Reading a nanobody interface, one substitution at a time

The target is an endoplasmic reticulum aminopeptidase 1-like protein from Euteleosteomorpha, possibly a single domain of it.

Target sequence: MKTQDLPDVVVSVSKNPHGYQLAWDFLRANWHTMIKKFDLGSSTISYLVTGVTNQYSTREMLDEVRSFFGSLTEETGSEMRCILQAYETIEDNIRWMDKNLPLLQAWLDKRNRRVSHEDL

Starting nanobody, numbered sequentially along the chain rather than by an antibody scheme: QVQLVESGGGSVQAGGSLRLSCAASGSISNKYILGWFRQAPGKEREGVAALFTRTGFTYYANSVKGRFTVSLDNAKNTVYLQMNSLKPEDTALYYCAALELGNSGGDDPDDPDYWGQGTQVTVSA

In silico complex, binder last:
Amino acid sequence: MKTQDLPDVVVSVSKNPHGYQLAWDFLRANWHTMIKKFDLGSSTISYLVTGVTNQYSTREMLDEVRSFFGSLTEETGSEMRCILQAYETIEDNIRWMDKNLPLLQAWLDKRNRRVSHEDL
Amino acid sequence: QVQLVESGGGSVQAGGSLRLSCAASGSISNKYILGWFRQAPGKEREGVAALFTRTGFTYYANSVKGRFTVSLDNAKNTVYLQMNSLKPEDTALYYCAALELGNSGGDDPDDPDYWGQGTQVTVSA
């Protein structure tokens, strides 16, 4: 696997819930290597940050993301626009989940619900 | 409008595994809950597993946690249910389903849901 293919591969893994933690761990472990390779302000770095984090929806994941990027300097990314936008996207997802999780639970837990195929 | 077609059902011995597939036609946007239900003979239908298309968050009935995994392949518009460590109690007709989220959610009678025809899973002791 070539280093130039890594952002696409990592983002692809992050689109699967089973891959969320793997993609995040890879991003953290390789952050400094990737910003040297692709430059901090590049669209490649923005694509990577957004693609890895944009589905996260828990306070725990937001805290991990804030902790890592907050530990960086301005020269290594702490104040990048795409990172600040990632925090907002995760916060929006958290609020969305708070509203909608009870709906999913009710839909699955409704034992008496007779959907149309049983109401012949 | 979404149409759902299940496949992958069959017979296995207890402890075995099966993977169910549910091909969706039409656009699956970020406004759906996709899931699996099952109904055993003489029992009420029960929810098995579901996910939000927006966040990928997954949720499972207690009876299947740790054994079943629901997932979505966006490129194929296909929902999967990986069933491991199968038990005779898992024998049922399994349905793929989708709930389109509206303004108020699942208790709103106007929120449409869509159902597949079902695929049979039989687990022998």

Every structure and binding outcome here is a computed prediction, with no experimental measurement behind it.

1. Problem: For predicted binding, is the L34I mutant an upgrade or a downgrade? Solution: Neither; a sideways move. In the binder's CDR1, leucine and isoleucine both only graze the target's Trp107, so the swap probably has little to act on. The starting design remains the current lead.

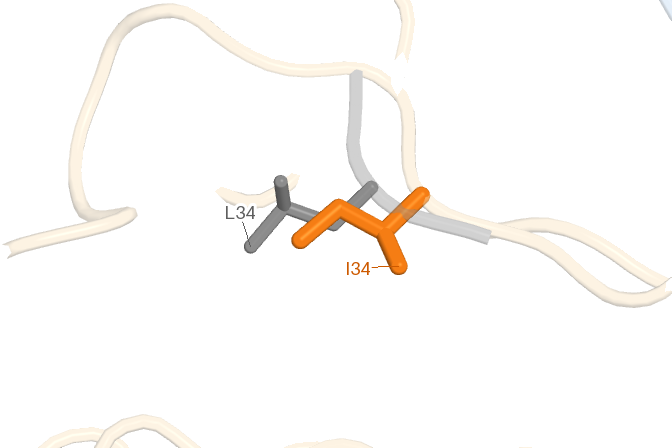
L34I, with no target residue near enough to draw; close-ups show the old side chain in gray, the new in orange and target residues in blue. Here and below, any dashes link polar atoms that lie close in one sampled model; the text follows the consensus of the predictions, so the two can differ.

2. Problem: Rate F57L: helps, hurts, or neutral? Solution: It hurts predicted binding. Phe57 in CDR2 rests against the target's Met97 and Leu101, while leucine reaches only Met97. The binder repositions and its Asp113 gains a hydrogen bond to the target's Trp107, but this apparently cannot replace the ring's broader hydrophobic coverage. Phe57 stays.

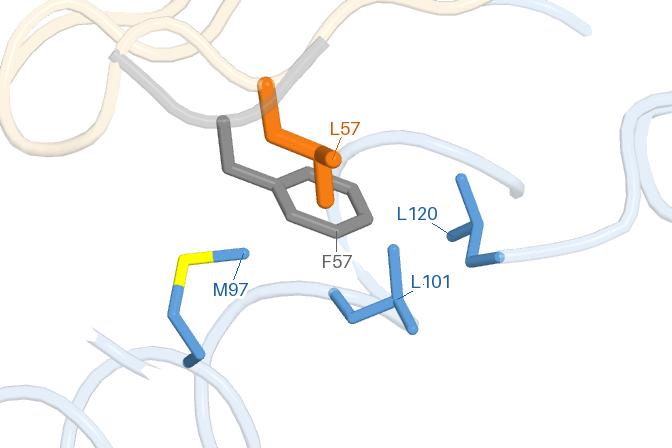
F57L beside target residues Met97, Leu101 and Leu120.

3. Problem: Does D113W strengthen the binder's modelled hold on the target? Solution: No, it gets weaker. Asp113 in CDR3 forms a salt bridge with the target's Arg113, and tryptophan trades this for contact with the target's Trp107. A bulky, uncharged ring may suit this arginine-bearing region less well than an acid. The substitution is dropped.

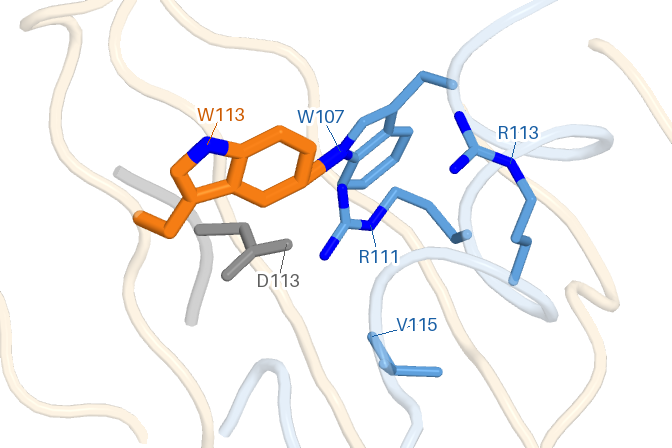
D113W with the target's Trp107, Arg111, Arg113 and Val115.

4. Problem: With G35E, is the binder predicted to become less sticky toward the target? Solution: Yes, much less. Gly35 in CDR1 lies at the fringe of the target's Trp107. The mutant yields no reliable binding arrangement, so its contacts cannot be read. Plausibly there is no room for a charged side chain beside that ring, and glycine is retained.

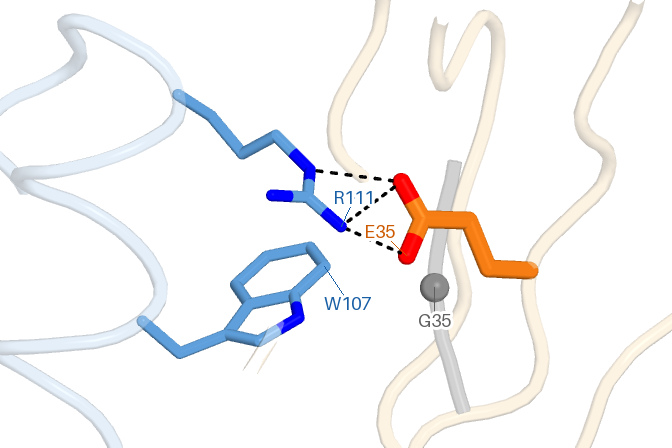
G35E near the target's Trp107 and Arg111.

5. Problem: Is L101G a predicted upgrade or downgrade? Solution: A large downgrade. The binder's Leu101, in CDR3, leans on the target's Trp96. With glycine, the complex cannot be modelled with confidence. Losing that hydrophobic contact could be responsible, as could a floppier loop. The current lead keeps its leucine.

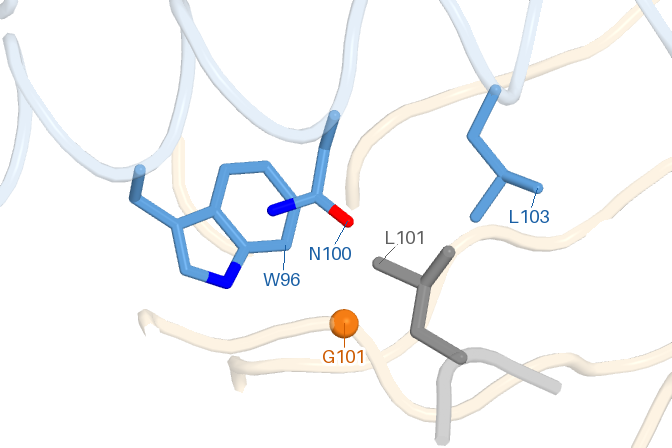
L101G with target residues Trp96, Asn100 and Leu103.

6. Problem: How does G56L rate: helpful, harmful, or neutral? Solution: It helps predicted binding. Gly56 in CDR2 only brushes the target's Pro17 and Tyr20, whereas leucine settles against Lys15, Tyr20 and Gln55. It seems to fill unused space, meeting an aromatic ring and possibly the carbon stretches of two polar side chains. This mutant becomes the current lead.

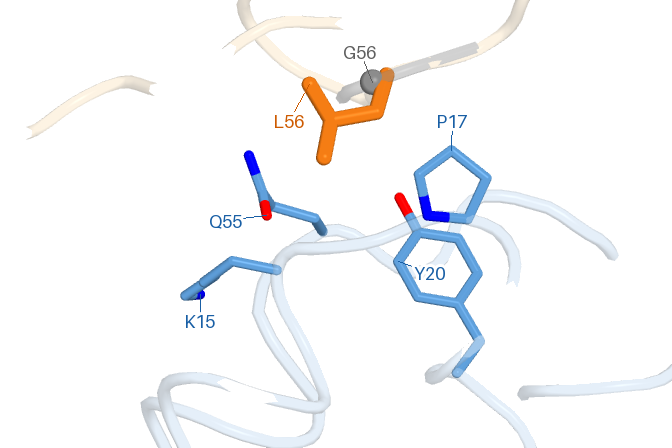
G56L among the target's Lys15, Pro17, Tyr20 and Gln55.

7. Problem: Does Y59R tighten the predicted grip on the target? Solution: No, it loosens it. Tyr59 in CDR2 lies along the target's helical Leu104, Gln105 and Leu108. Arginine keeps the leucines but loses Gln105, and the binder moves. Its Phe37 leaves the target's Leu108 and its Leu99 leaves Trp107, though other contacts form. A flat ring probably suits this largely greasy surface better than a flexible, charged chain. Tyr59 stays.

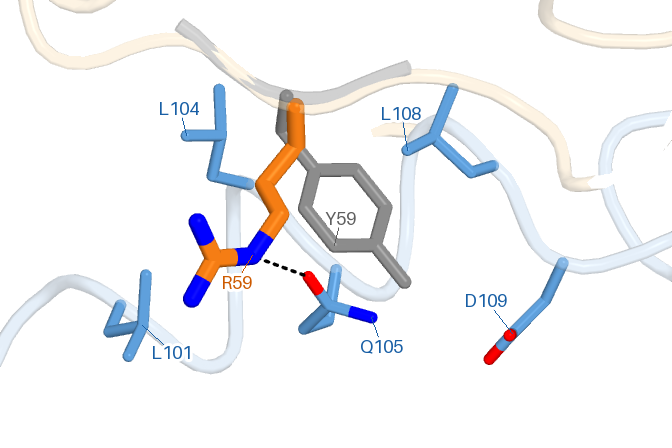
Y59R with nearby target residues, including Leu104, Gln105 and Leu108.

8. Problem: Does A50I leave the binder less sticky in the prediction? Solution: Yes, by a wide margin. Ala50 in CDR2 nestles against the target's Leu104 and Leu108, and the isoleucine mutant has no dependable bound structure. Both residues are hydrophobic, so size is the likely trouble: a branched chain may not fit where a methyl group does. Alanine is kept.

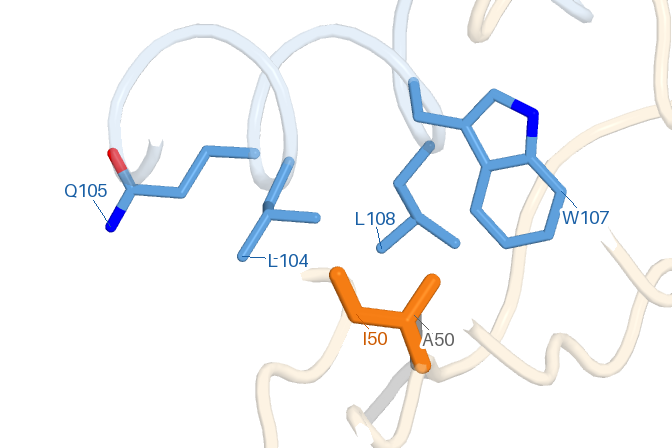
A50I facing the target's Leu104, Gln105, Trp107 and Leu108.

9. Problem: Is I33V an upgrade or a downgrade for modelled binding? Solution: Neither. Ile33 in CDR1 touches the target's Leu104 and Trp107, and the shorter valine keeps only Trp107. The binder's Tyr59 also loses Gln105, while its Thr69 and Leu101 pick up the target's His18 and Asn100, respectively. These changes may roughly cancel, and the current lead stands.

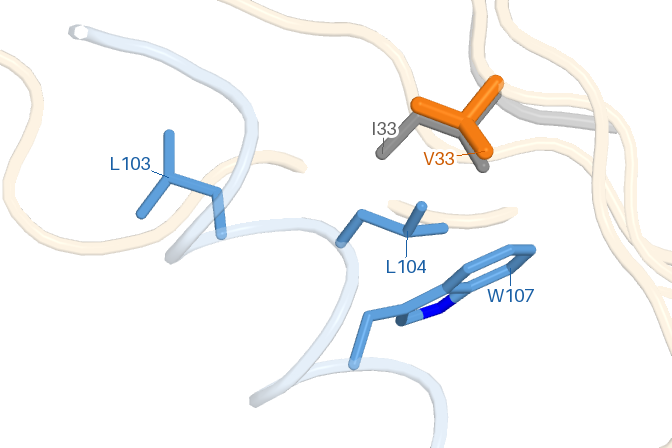
I33V beside the target's Leu103, Leu104 and Trp107.

10. Problem: Rate F52I: does it help, hurt, or make no difference? Solution: It is neutral in the prediction. Phe52 in CDR2 spans the target's Trp96, Met97, Asn100, Leu101 and Leu104. Isoleucine gives up Asn100 and Leu101. The binder's Phe57 gains the target's Leu104 as its Ala50 and Tyr59 lose it, and its Thr55 loses Trp96. The contacts do not explain why these losses cost so little. Phe52 stays.

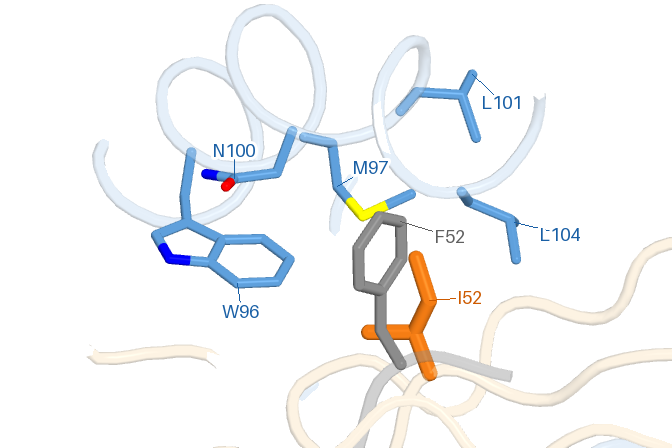
F52I against the target's Trp96, Met97, Asn100, Leu101 and Leu104.

11. Problem: Does T55V strengthen how the binder is expected to hold the target? Solution: Yes, it strengthens predicted binding. Thr55 in CDR2 has a backbone hydrogen bond to the target's Tyr20 and touches Ser57, Asn93, Trp96 and Met97. Valine loses that bond and Met97. However, the binder's neighboring Leu56 gains a backbone-to-backbone hydrogen bond with the target's Gln55 and contact with Tyr56, and its Phe57 reaches Leu104. Replacing a hydroxyl with a methyl may let the loop seat better. The current lead is now T55V/G56L.

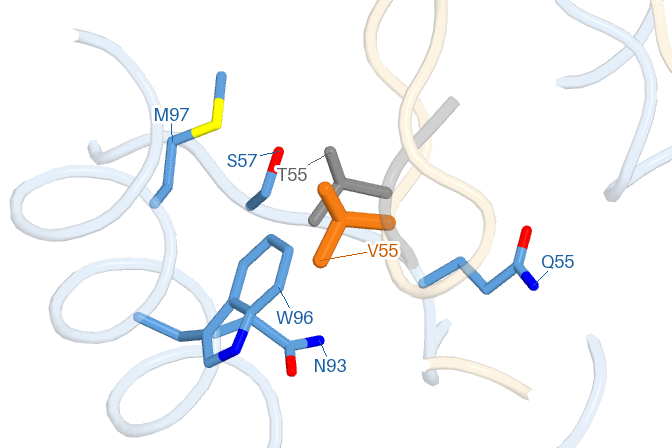
T55V with target residues Gln55, Ser57, Asn93, Trp96 and Met97.

12. Problem: With D111Y, does predicted stickiness fall? Solution: No, the binder is about equally sticky. Asp111 in CDR3 just skims the target's Leu103, and tyrosine makes fuller contact with it. A ring is a reasonable partner for leucine, but this contact is perhaps too peripheral to matter. The substitution is not carried forward.

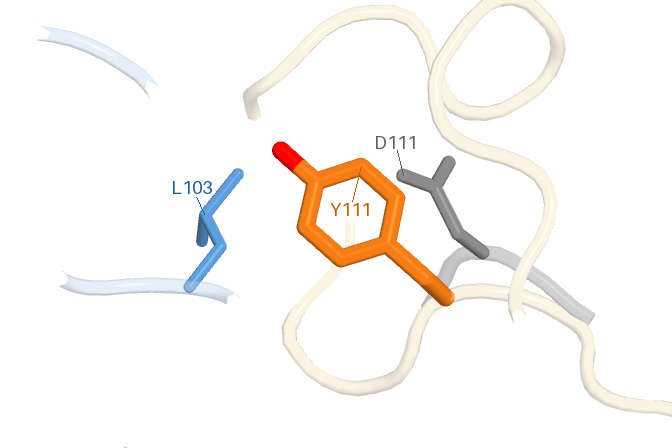
D111Y next to the target's Leu103.

13. Problem: For computed binding, is L51Y an upgrade or a downgrade? Solution: A steep downgrade. Leu51 in CDR2 has only glancing contact with the target's Leu104. Tyrosine instead hydrogen-bonds to the backbone of the target's Lys15 and meets Pro17. The binder sits differently, and its Leu72 gains a backbone hydrogen bond to Asn16. Meanwhile its Ala50 loses the target's Leu104, and its Phe52 loses Met97 and Asn100. The new bonds seem a poor trade for that helix packing, so Leu51 stays.

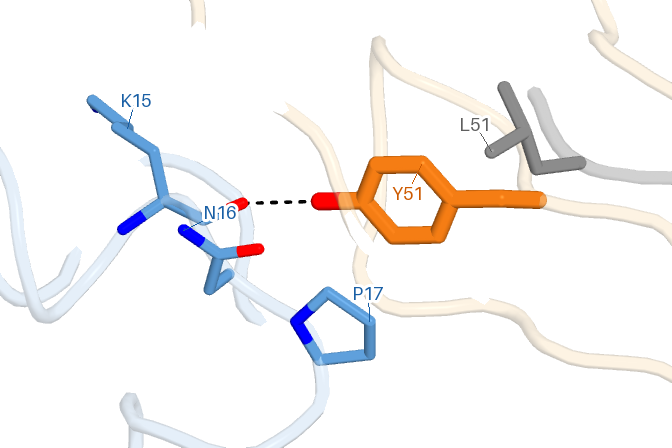
L51Y near the target's Lys15, Asn16 and Pro17.

14. Problem: Does N103D help, hurt, or count as neutral? Solution: Predicted binding is essentially unchanged. Neither asparagine nor aspartate at this CDR3 position makes lasting contact with the target, so the added charge presumably has no partner to attract or repel. The current lead is unchanged.

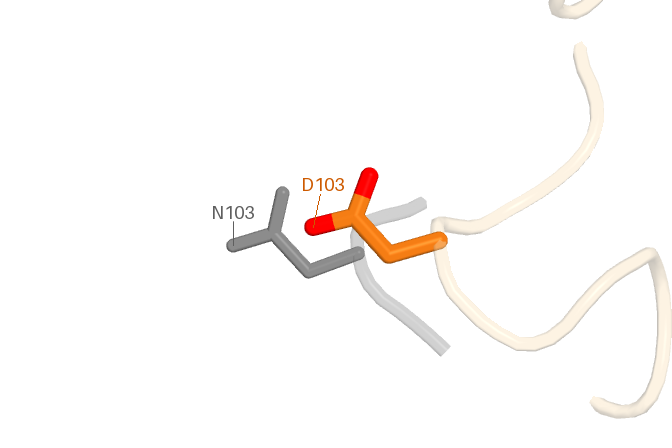
N103D, with no target residue close enough to appear.

15. Problem: Does F52M give the binder a stronger predicted hold? Solution: No, a weaker one. Methionine keeps the target's Trp96, Met97 and Leu104 but drops Asn100 and Leu101, just as isoleucine did in an earlier lead. The binder's Ala50 and Tyr59 again lose Leu104. This time Tyr59 also loses Gln105, while the binder's Leu101 gains Asn100. Such similar contacts do not clearly explain the different outcomes, though methionine's flexibility may count against it. Phe52 is retained.

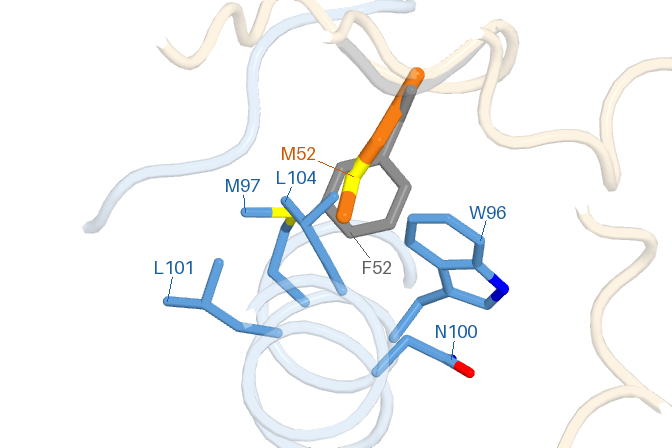
F52M with the target's Trp96, Met97, Asn100, Leu101 and Leu104.

16. Problem: Is the D113E mutant expected to be less sticky? Solution: No, about equally sticky. In the current lead, the binder's Asp113 no longer bridges to the target's Arg113 and only grazes Trp107. The longer glutamate regains the salt bridge and hydrogen-bonds to Trp107, while the binder's Leu99 loses the target's Leu103. Given the tryptophan result, an acid seems to suit this position, although the bridge itself brings no clear net gain. Asp113 stays.

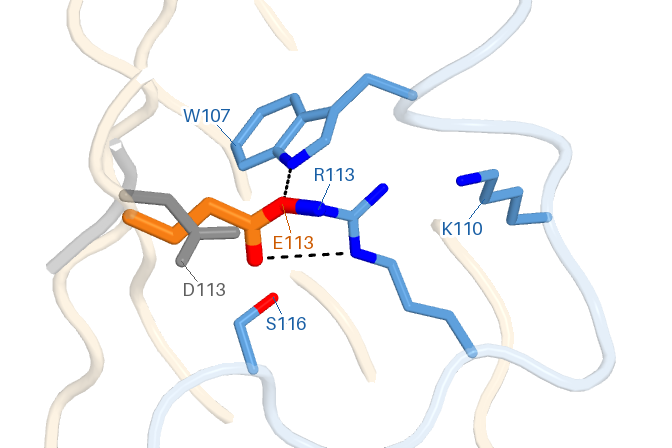
D113E with target residues Trp107, Lys110, Arg113 and Ser116.

The best design overall is T55V/G56L. Its predicted binding is far better than the starting nanobody's, and its interface is modelled with moderate confidence.

Final sequence: QVQLVESGGGSVQAGGSLRLSCAASGSISNKYILGWFRQAPGKEREGVAALFTRVLFTYYANSVKGRFTVSLDNAKNTVYLQMNSLKPEDTALYYCAALELGNSGGDDPDDPDYWGQGTQVTVSA

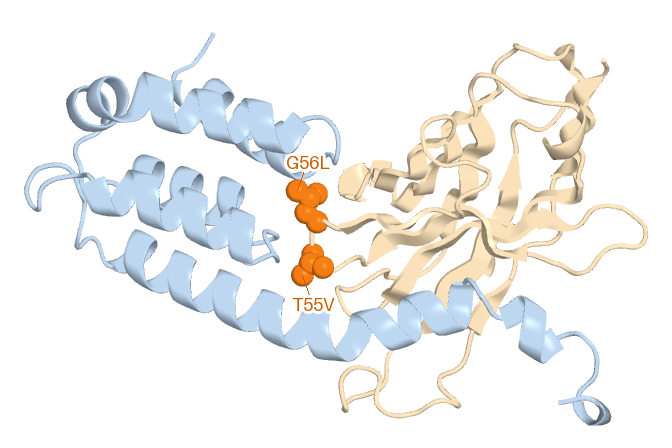
The whole final complex, with the target in pale blue, the binder in pale orange and the side chains changed by T55V/G56L as orange spheres.

What does this target want? The predictions favor hydrophobic coverage of its helical surface from Trp96 to Leu108, largely by CDR2. They favor aromatic rings at binder positions 57 and 59, and phenylalanine at 52, where isoleucine is tolerated. The binder's Leu101 is worth keeping against the target's Trp96, while its Ile33, Phe37, Ala97 and Leu99 gather around Trp107. Both predicted gains come from aliphatic side chains in CDR2: valine at 55, and leucine at 56, which ends up against the target's Pro17, Tyr20, Gln55 and Tyr56.

The predictions also favor keeping binder positions 35 and 50 small and 113 acidic. They argue against glutamate at 35, isoleucine at 50, tyrosine at 51, methionine at 52, leucine at 57, arginine at 59, glycine at 101 and tryptophan at 113. Above all, they discourage trading the hydrophobic packing on the target's helical surface for extra polar bonds.